# Fitting an antibody to a charged surface on a plasmid stabilization protein

A surface crowded with both positive and negative groups poses a difficult recognition problem. Each group gives up water when buried, and a binder charge that suits one may repel its neighbor. The site in this study, on a plasmid stabilization protein from Verrucomicrobiota, mixed arginines, carboxylates and a few nonpolar side chains across loops, strands and helices.

The target, possibly a single domain of the protein: MKIEWSTQARRDLKAIHDFIGRDSEHYAKLQVERLISRVESAARMPSRGHRVHELMECDLREVHEGGYRIIYHHDAERFQVVTIIHMKQRFTRRRLR

The starting antibody Fv: VH: QVQLQESGPGLVKPSETLSLTCTVSGFSLSSAVIHWVRQAPGKGLEWLGVINSDGDTKYNTPFTSRLTISVDTSKNQFSLKLSSVTAADTAVYYCARIYLLVLLHWGQGTLVTVSS VL: EIVLTQSPDFQSVTPKEKVTITCRASQSVDSDLHWYQQKPDQSPKLLIKHASTLQSGIPSRFSGSGSGTDFTLTINSLEAEDAATYYCQQDETLPYTFGQGTKLEIK

Backbone model:
């Protein structure tokens, strides 16, 4: 199964790194590594992620790491990270474009 | 190959329950989200409701008292029951699959006629 | 619920001409607006997703534009096989809703 990162998810990962990096480059890198590792583990068993409750009508699941929600789509051939948001952020369809 | 196929009785008497199945293949059922849409002859499309493979549902408001959508993941089947039917429920019924957030794959549709 | 109003309801068009179909939403749907083609006795077929993205396998003569409340489907050089009914659909919020349809005939 191929892991793909949307344009939005790549921006989100950078924003997380930059936010934490204001105070510590070490912890910024560590959090990014933990997020990437969580994505890799989720891709091995994509059906174990929770449904995204705000959009139960859509083909999205999520896993959690370090106060973040990793929102993804999967099918037989693809695992796509759609966005990464903080648990306190409002999730809307606008982030899916 | 993604496939969805609706099946059902074709003719249902007024006041009885309309029962349909949607048999699916060619995609991971764990990611499955199935919507039901109908179309009265010569009319537009009307959204009925949605189910995911975990059994979570949402229904269009006019149908909440009469509509039940369910899933049997062991059979790759999604089902629709509409109780207390009238002639207004005569329509072609479609099941449709979400892929990357849009209704991409549609079944062929099955006509149900409500008539005495 | 969000009402989608299409214009025109019906249009008879000469081959190779440009056709424009509009869809107006009763409130903003951002870019959560999709276009479908339906031929007689067939299921709907997705043409345009998210207002302007052409679905894989759809001819480039189809295009979509708009955001918010006003959307347009354009067929730049109409072909005989494009005779069908066209629907806009929004998924910004539940319930999903469809426009009333625009029937195109070829002269």
């Amino acid at each position: 199964m191929k892991i793909e990162w949307s344009t939005q998810a790549r921006r989100d990962l950078k924003a997380i790194h930059d936010f934490i990096g204001r105070d510590s480059e070490h912890y910024a890198k560590l959090q990014v590594e933990r997020l990437i590792s969580r994505v890799e583990s989720a891709a091995r068993m994509p059906s174990r992620g929770h449904r995204v409750h705000e959009l139960m009508e859509c083909d999205l699941r999520e896993v959690h790491e370090g106060g973040y929600r990793i929102i993804y789509h999967h099918d037989a051939e693809r695992f796509q990270v759609v966005t990464i948001i903080h648990m306190k952020q409002r999730f809307t369809r606008r982030r899916l474009r | 190959q993604v496939q969805l196929q609706e099946s059902g009785p074709g003719l249902v008497k007024p006041s009885e329950t309309l029962s349909l199945t949607c048999t699916v293949s060619g995609f991971s059922l764990s990611s499955a989200v199935i919507h039901w849409v109908r179309q009265a002859p010569g009319k537009g499309l009307e959204w009925l409701g949605v189910i995911n493979s975990d059994g979570d549902t949402k229904y269009n408001t006019p149908f909440t008292s009469r509509l039940t959508i369910s899933v049997d993941t062991s059979k790759n089947q999604f089902s629709l029951k509409l109780s207390s039917v009238t002639a207004a429920d005569t329509a072609v019924y479609y099941c449709a699959r979400i892929y990357l957030l849009v209704l991409l794959h549609w079944g062929q549709g099955t006509l149900v006629t409500v008539s005495s | 619920e969000i009402v989608l109003t299409q214009s025109p309801d019906f249009q008879s068009v000469t081959p190779k001409e440009k056709v424009t179909i509009t869809c107006r939403a009763s409130q903003s749907v951002d870019s959560d607006l999709h276009w479908y083609q339906q031929k007689p006795d067939q299921s709907p077929k997705l043409l345009i997703k998210h207002a302007s993205t052409l679905q894989s396998g759809i001819p480039s003569r189809f295009s979509g534009s708009g955001s918010g409340t006003d959307f347009t489907l354009t067929i730049n050089s109409l072909e005989a096989e494009d005779a069908a009914t066209y629907y806009c659909q929004q998924d910004e919020t539940l319930p999903y809703t469809f426009g009333q349809g625009t029937k195109l005939e070829i002269k």

Antibody residues carry the prefix HC (heavy chain) or LC (light chain) and are numbered sequentially along each chain, while unprefixed residues belong to the target. Each variant was made from, and compared with, the best design so far, called the incumbent. All structures and changes in binding came from computation, and none was checked by experiment.

## HC Asn52Gln + HC Ser53Gly + HC Ile98Thr + HC Leu100Phe

In CDR-H2, HC Asn52 rested against Arg51 and HC Ser53 hydrogen-bonded to it. In CDR-H3, HC Ile98 touched Cys58 and Asp59, and HC Leu100 lay against His73. For these replacements together, the predicted verdict was neutral, and the starting design stayed.

HC Gln52 hydrogen-bonded to Arg51 and the Met56 backbone, and HC Phe100 reached Gln80, but HC Gly53 lost Arg51 and HC Thr98 lost Cys58. Gains and losses may have canceled.

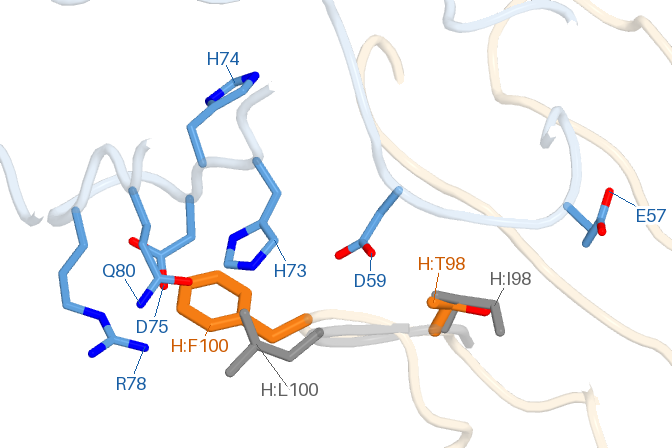
HC Leu100Phe and HC Ile98Thr are shown near Asp59, His73 and Gln80, with old side chains gray, new ones orange and target residues blue. Each close-up shows one of several predicted models, with close polar atoms joined by dashes; some don't hold up in repeat predictions, and the text doesn't count them.

## HC Asp54Ser + HC Ile98Leu + LC Asp91Thr + LC Leu94Val

HC Asp54 formed salt bridges with Arg51 and Arg61, and HC Ile98 touched Cys58 and Asp59. In CDR-L3, LC Asp91 paired with Arg93 and LC Leu94 met Glu57. With these replacements, the binder was predicted to hold the target far less firmly.

The salt bridges of both aspartates disappeared, HC Leu98 touched only Cys58, and the backbones of HC Ala32 and HC Leu101 lost hydrogen bonds to Arg51 and Asp59, respectively. This broad erosion of polar contacts probably mattered, although no single replacement could be blamed.

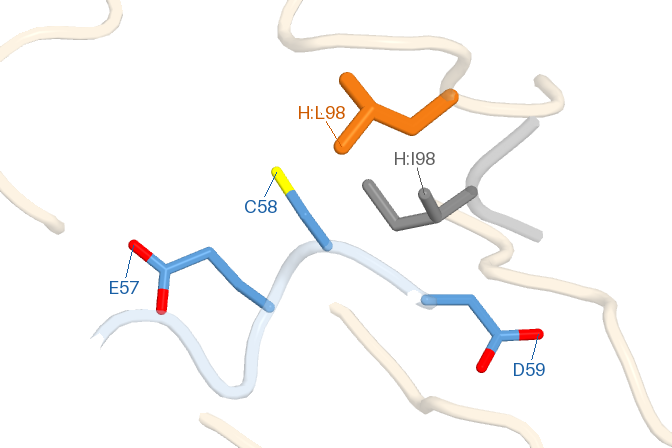
HC Ile98Leu is shown beside Glu57, Cys58 and Asp59.

## HC Ser31Asp

HC Ser31, in CDR-H1, leaned on His74. The bottom line on this replacement was improved predicted binding, and the variant became the incumbent.

HC Asp31 hydrogen-bonded to Ser47 and His74 and took over the Arg61 salt bridge from HC Asp54. CDR-H3 also gained hydrogen bonds to Arg78 and His73. A short carboxylate apparently suited this spot, where hydrogen-bond donors and a positive charge converged.

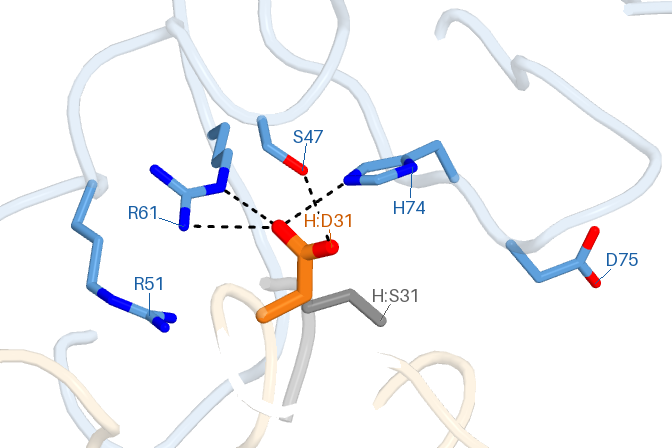
HC Ser31Asp is shown among Ser47, Arg51, Arg61 and His74.

## HC Asn52Gln

The replacement of HC Asn52, which lay against Arg51, was next made alone. When it was modeled, the complex was essentially unaffected, and the incumbent stood.

The longer amide kept Arg51, reached Met56 and hydrogen-bonded to its backbone. The cost of ordering a more flexible side chain may have offset these contacts.

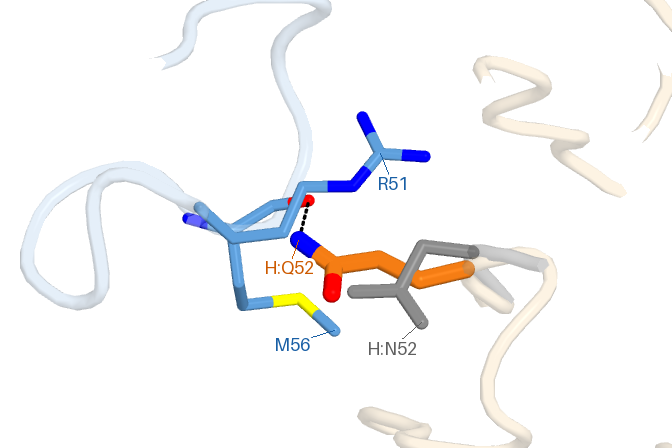
HC Asn52Gln appears with Arg51 and Met56.

## HC Val33His + HC Val50Gln + LC Ser31Glu + LC Asp32Gln

HC Val33 sat against Glu57 and Asp59, and HC Val50 against Met56 and Glu57. In CDR-L1, LC Ser31 grazed Arg97, while LC Asp32 paired with it and touched Arg93. The computed verdict on this set was strongly unfavorable.

No reliable binding arrangement emerged, so new contacts could not be assigned. Larger polar groups in place of the valines may have crowded the target loop, but removing the LC Asp32 charge could also have contributed.

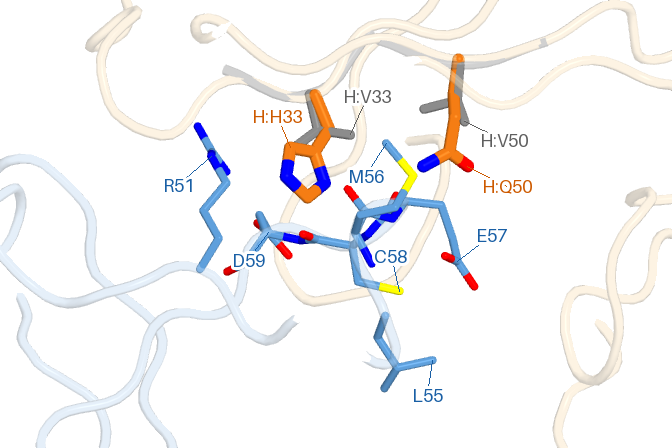
HC Val33His and HC Val50Gln are laid onto the earlier design's pose, near Met56, Glu57, Cys58 and Asp59.

## HC Leu100Tyr

HC Leu100 lay against His73, and its backbone hydrogen-bonded to Asp59 and His73. With tyrosine there, the modeled binder held the target more firmly, and the replacement was carried forward.

HC Tyr100 preserved those contacts and extended to Gln80 and Val82. The broad ring probably covered surface along the target's strands that leucine could not reach.

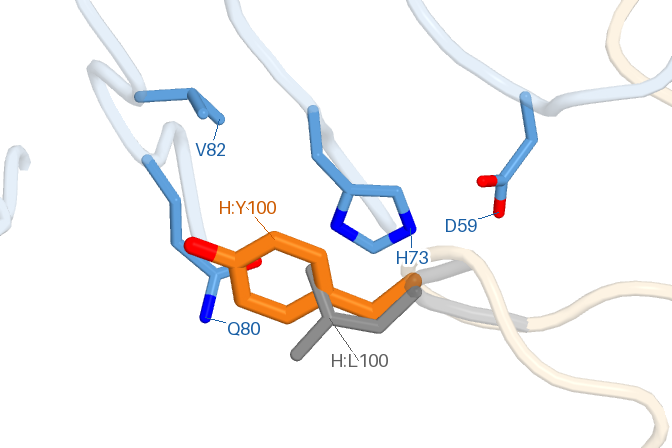
HC Leu100Tyr is shown with Asp59, His73, Gln80 and Val82.

## HC Ile98Asn

HC Ile98 presented a nonpolar side chain to Cys58 and Asp59. On balance, the replacement left predicted binding about the same, and it was not retained.

HC Asn98 kept Cys58 and hydrogen-bonded to the Asp59 backbone. Meanwhile, HC Tyr100 lost Gln80 and HC Asp31 lay near the like charge of Asp59, which may have offset the new bond.

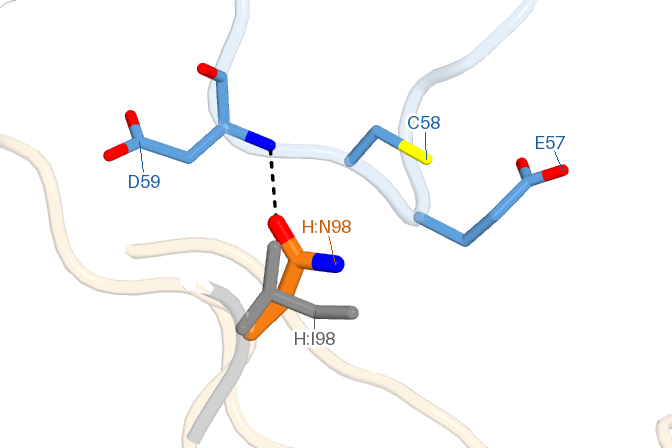
HC Ile98Asn appears beside Glu57, Cys58 and Asp59.

## HC Lys58Thr + HC Tyr100Lys + LC Asp91Leu + LC Tyr96Ala

HC Lys58 touched Met56, and HC Tyr100 covered His73, Gln80 and Val82. LC Asp91 paired with Arg93, and LC Tyr96 bordered Glu57. When this variant was modeled, the complex was greatly destabilized.

HC Lys100 lost Gln80 and Val82 and brought a positive charge near Arg78. HC Thr58 scarcely reached Met56, LC Ala96 made no lasting contact, and LC Leu91 could form no salt bridge. Lost packing and charge repulsion were plausible causes, but their shares could not be separated.

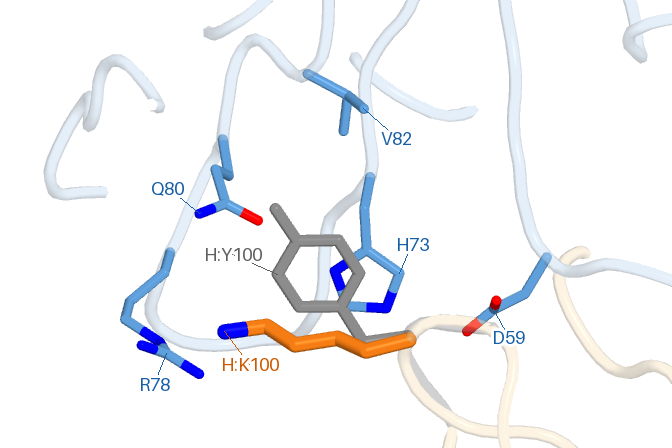
HC Tyr100Lys is shown near His73, Arg78, Gln80 and Val82.

## LC Ser31Glu

LC Ser31 made only glancing contact with Arg97. With glutamate in its place, the binder was predicted to hold the target about as firmly, and the incumbent stayed.

LC Glu31 formed a salt bridge with Arg97. A pair at the very end of the target chain may have been too mobile or too well hydrated to add much.

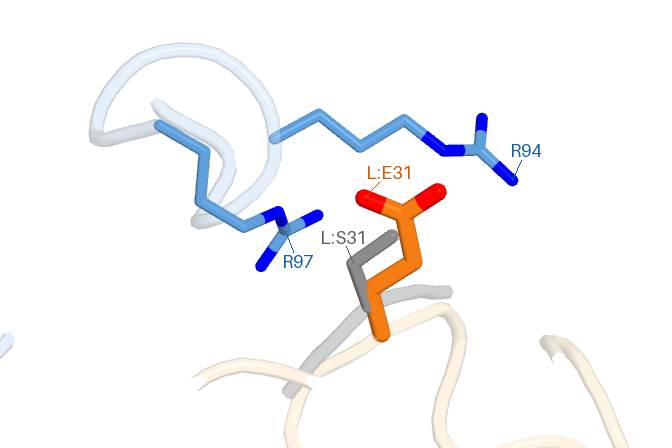
LC Ser31Glu appears with Arg94 and Arg97.

## HC Asp56Lys

HC Asp56, in CDR-H2, just brushed Met56. The net result of reversing its charge was no clear change in computed binding, so aspartate remained.

HC Lys56 lay against Met56 but gained no charged partner, suggesting that charge mattered little at this position.

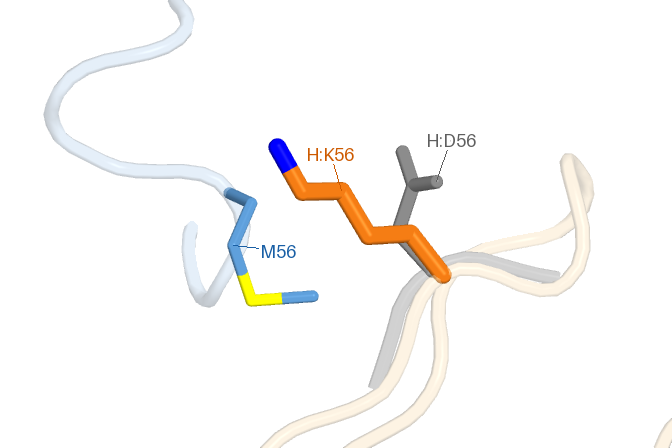
HC Asp56Lys is shown beside Met56.

## LC Glu92Asp

LC Glu92, in CDR-L3, had slight contact with Arg93. When the shorter acid was modeled, the stability of the complex hardly changed, and the variant was set aside.

LC Asp92 paired with Arg94, which also gained contacts from LC Ser28 and LC Asp30. The added contacts did not explain the neutral result.

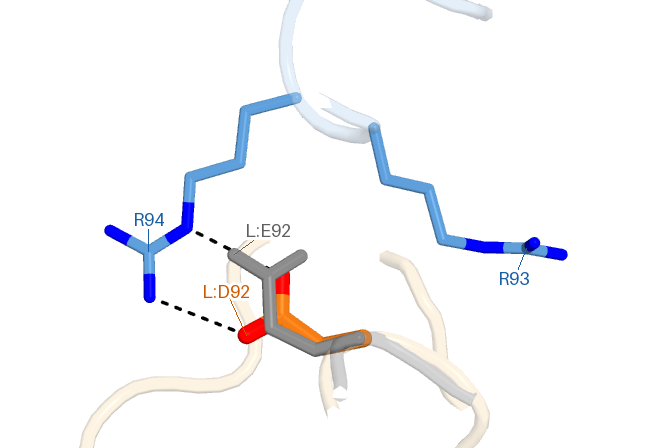
LC Glu92Asp is shown with Arg93 and Arg94.

## HC Asn52Tyr

An aromatic ring replaced the small amide of HC Asn52, which rested on Arg51. Here the predicted verdict was strongly unfavorable.

The variant could not be placed on the target with confidence, leaving its contacts unknown. Because glutamine had been tolerated, the rigid bulk of tyrosine was a possible cause.

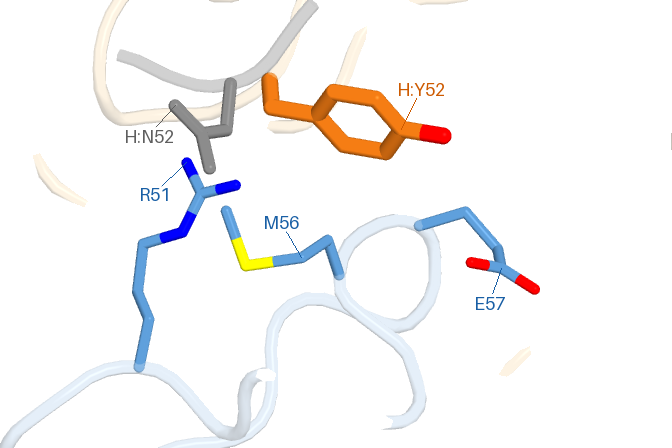
HC Asn52Tyr is shown with Arg51, Met56 and Glu57.

## LC Asp32Glu

LC Asp32 formed salt bridges with Arg93 and Arg97. With the longer acid, the modeled binder held the target about as firmly, and the incumbent was kept.

LC Glu32 retained the same partners. The flexible arginines presumably accommodated the extra methylene group.

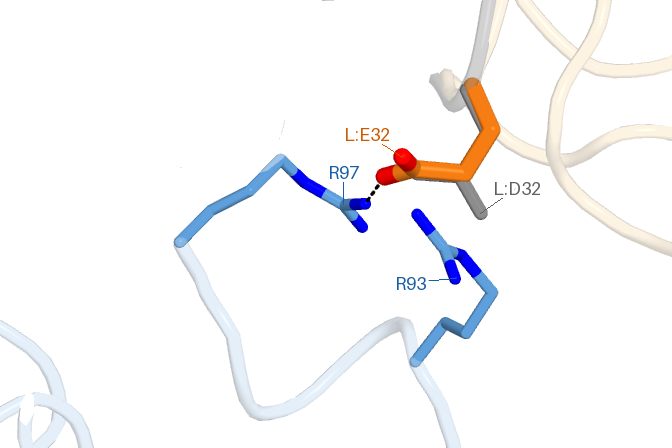
LC Asp32Glu appears near Arg93 and Arg97.

## HC Tyr99Glu

HC Tyr99, in CDR-H3, lay against His73 and Asp75 and hydrogen-bonded to the latter. The bottom line on this replacement was poorer predicted binding.

HC Glu99 gave up those contacts and only grazed Asp59, while HC Tyr100 lost Gln80. A carboxylate was probably a poor substitute for a ring and a hydroxyl donor among acidic neighbors.

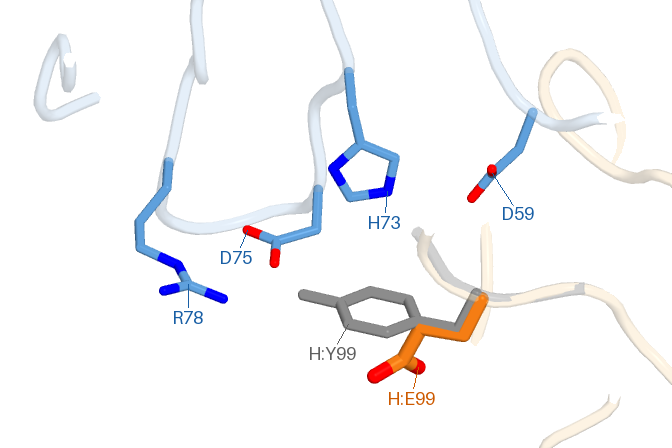
HC Tyr99Glu is shown among Asp59, His73, Asp75 and Arg78.

## HC Asn52Gln + HC Ser53Gly + HC Ile98Asn + LC Asp91Gly

HC Asn52 and HC Ser53 engaged Arg51, HC Ile98 touched Cys58 and Asp59, and LC Asp91 paired with Arg93. When these replacements were modeled together, the complex was stabilized, and the variant became the incumbent.

HC Gln52 and HC Asn98 hydrogen-bonded to the backbones of Met56 and Asp59, respectively. HC Gly53 barely reached Arg51, and LC Gly91 kept only its backbone bond to Arg93. Elsewhere, Arg51 lost its salt bridge with HC Asp54 but bonded to the HC Asp31 backbone, and packing increased around Met56 and Glu57.

Neither amide had helped alone. The glycines may have given them room to settle against the target loop, but no variant isolated that effect, so the credit belonged to the combination.

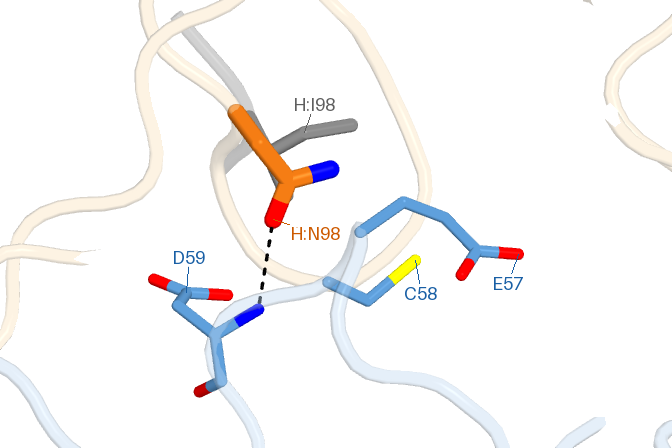
HC Ile98Asn is shown with Glu57, Cys58 and Asp59.

## HC Asn98Thr

HC Asn98 rested on Cys58 and bonded to the Asp59 backbone. For threonine at this position, the computed verdict was unfavorable.

HC Thr98 touched Asp59 but lost both the hydrogen bond and Cys58, and HC Tyr100 lost contact with Leu60 and Leu96. The short, branched side chain probably fitted the loop less well, a cost that accompanying replacements could have masked in the first variant.

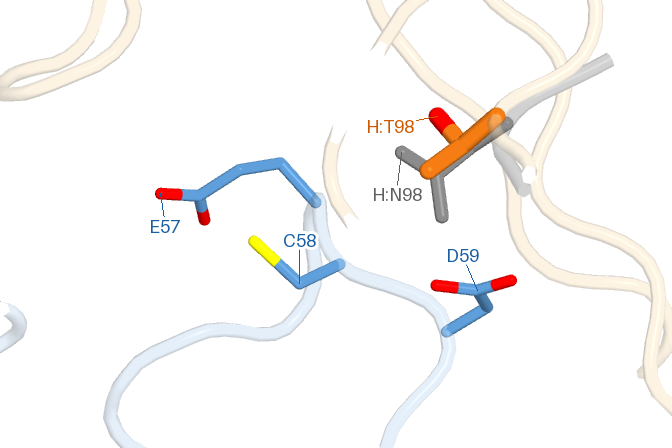
HC Asn98Thr appears beside Glu57, Cys58 and Asp59.

## HC Asp31Glu

HC Asp31 hydrogen-bonded to Ser47 and His74, paired with Arg61 and engaged Arg51 through its backbone. With glutamate, the binder was predicted to hold the target less firmly.

HC Glu31 kept Ser47 and His74 but lost the links to Arg61 and Arg51. Since the charge was unchanged, the extra length had probably put the carboxylate out of register.

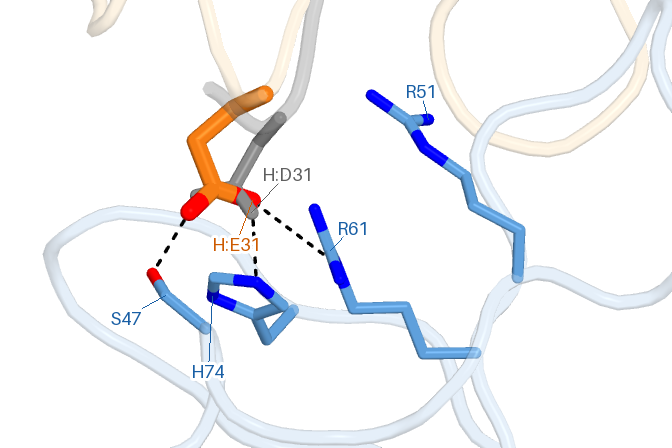
HC Asp31Glu is shown among Ser47, Arg51, Arg61 and His74.

## The resulting design and the target's preferences

The best design carried HC Ser31Asp + HC Asn52Gln + HC Ser53Gly + HC Ile98Asn + HC Leu100Tyr + LC Asp91Gly. It was predicted to bind far better than the starting antibody, and its interface was modeled with confidence.

Its sequence: VH: QVQLQESGPGLVKPSETLSLTCTVSGFSLSDAVIHWVRQAPGKGLEWLGVIQGDGDTKYNTPFTSRLTISVDTSKNQFSLKLSSVTAADTAVYYCARNYYLVLLHWGQGTLVTVSS VL: EIVLTQSPDFQSVTPKEKVTITCRASQSVDSDLHWYQQKPDQSPKLLIKHASTLQSGIPSRFSGSGSGTDFTLTINSLEAEDAATYYCQQGETLPYTFGQGTKLEIK

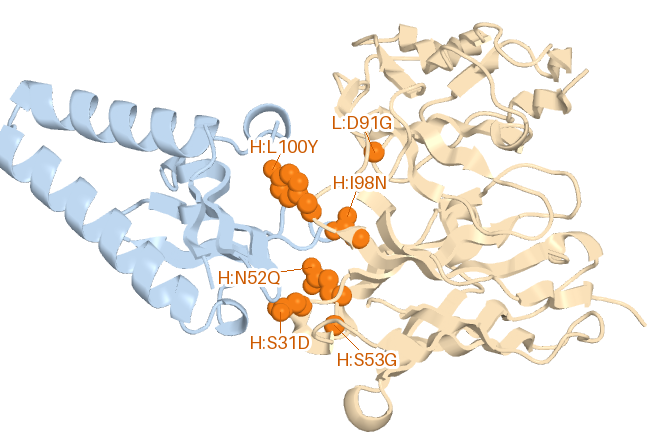
The whole complex is shown with the target pale blue, the binder pale orange and the side chains that differ from the start as orange spheres.

The predictions most clearly favored aspartate at HC 31, facing Ser47, Arg61 and His74, and tyrosines at HC 99 and HC 100, spread over the strands around His73. Along the loop from Met56 to Asp59, they favored backbone-binding amides, HC Gln52 and HC Asn98, although the gain appeared only in combination with HC Gly53 and LC Gly91. HC Val33, HC His35, HC Val50 and LC Tyr96 also lined this loop.

Light-chain acids remained paired with Arg93 and Arg94, but adding salt bridges in that region brought no clear predicted gain. The predictions argued against glutamate at HC 31 or HC 99, tyrosine at HC 52 and threonine at HC 98. Lysine at HC 100 and larger polar residues at HC 33 and HC 50 were also suspect, though tested only in combinations. Overall, the models favored side chains whose length and shape fitted the site over the simple addition of complementary charge.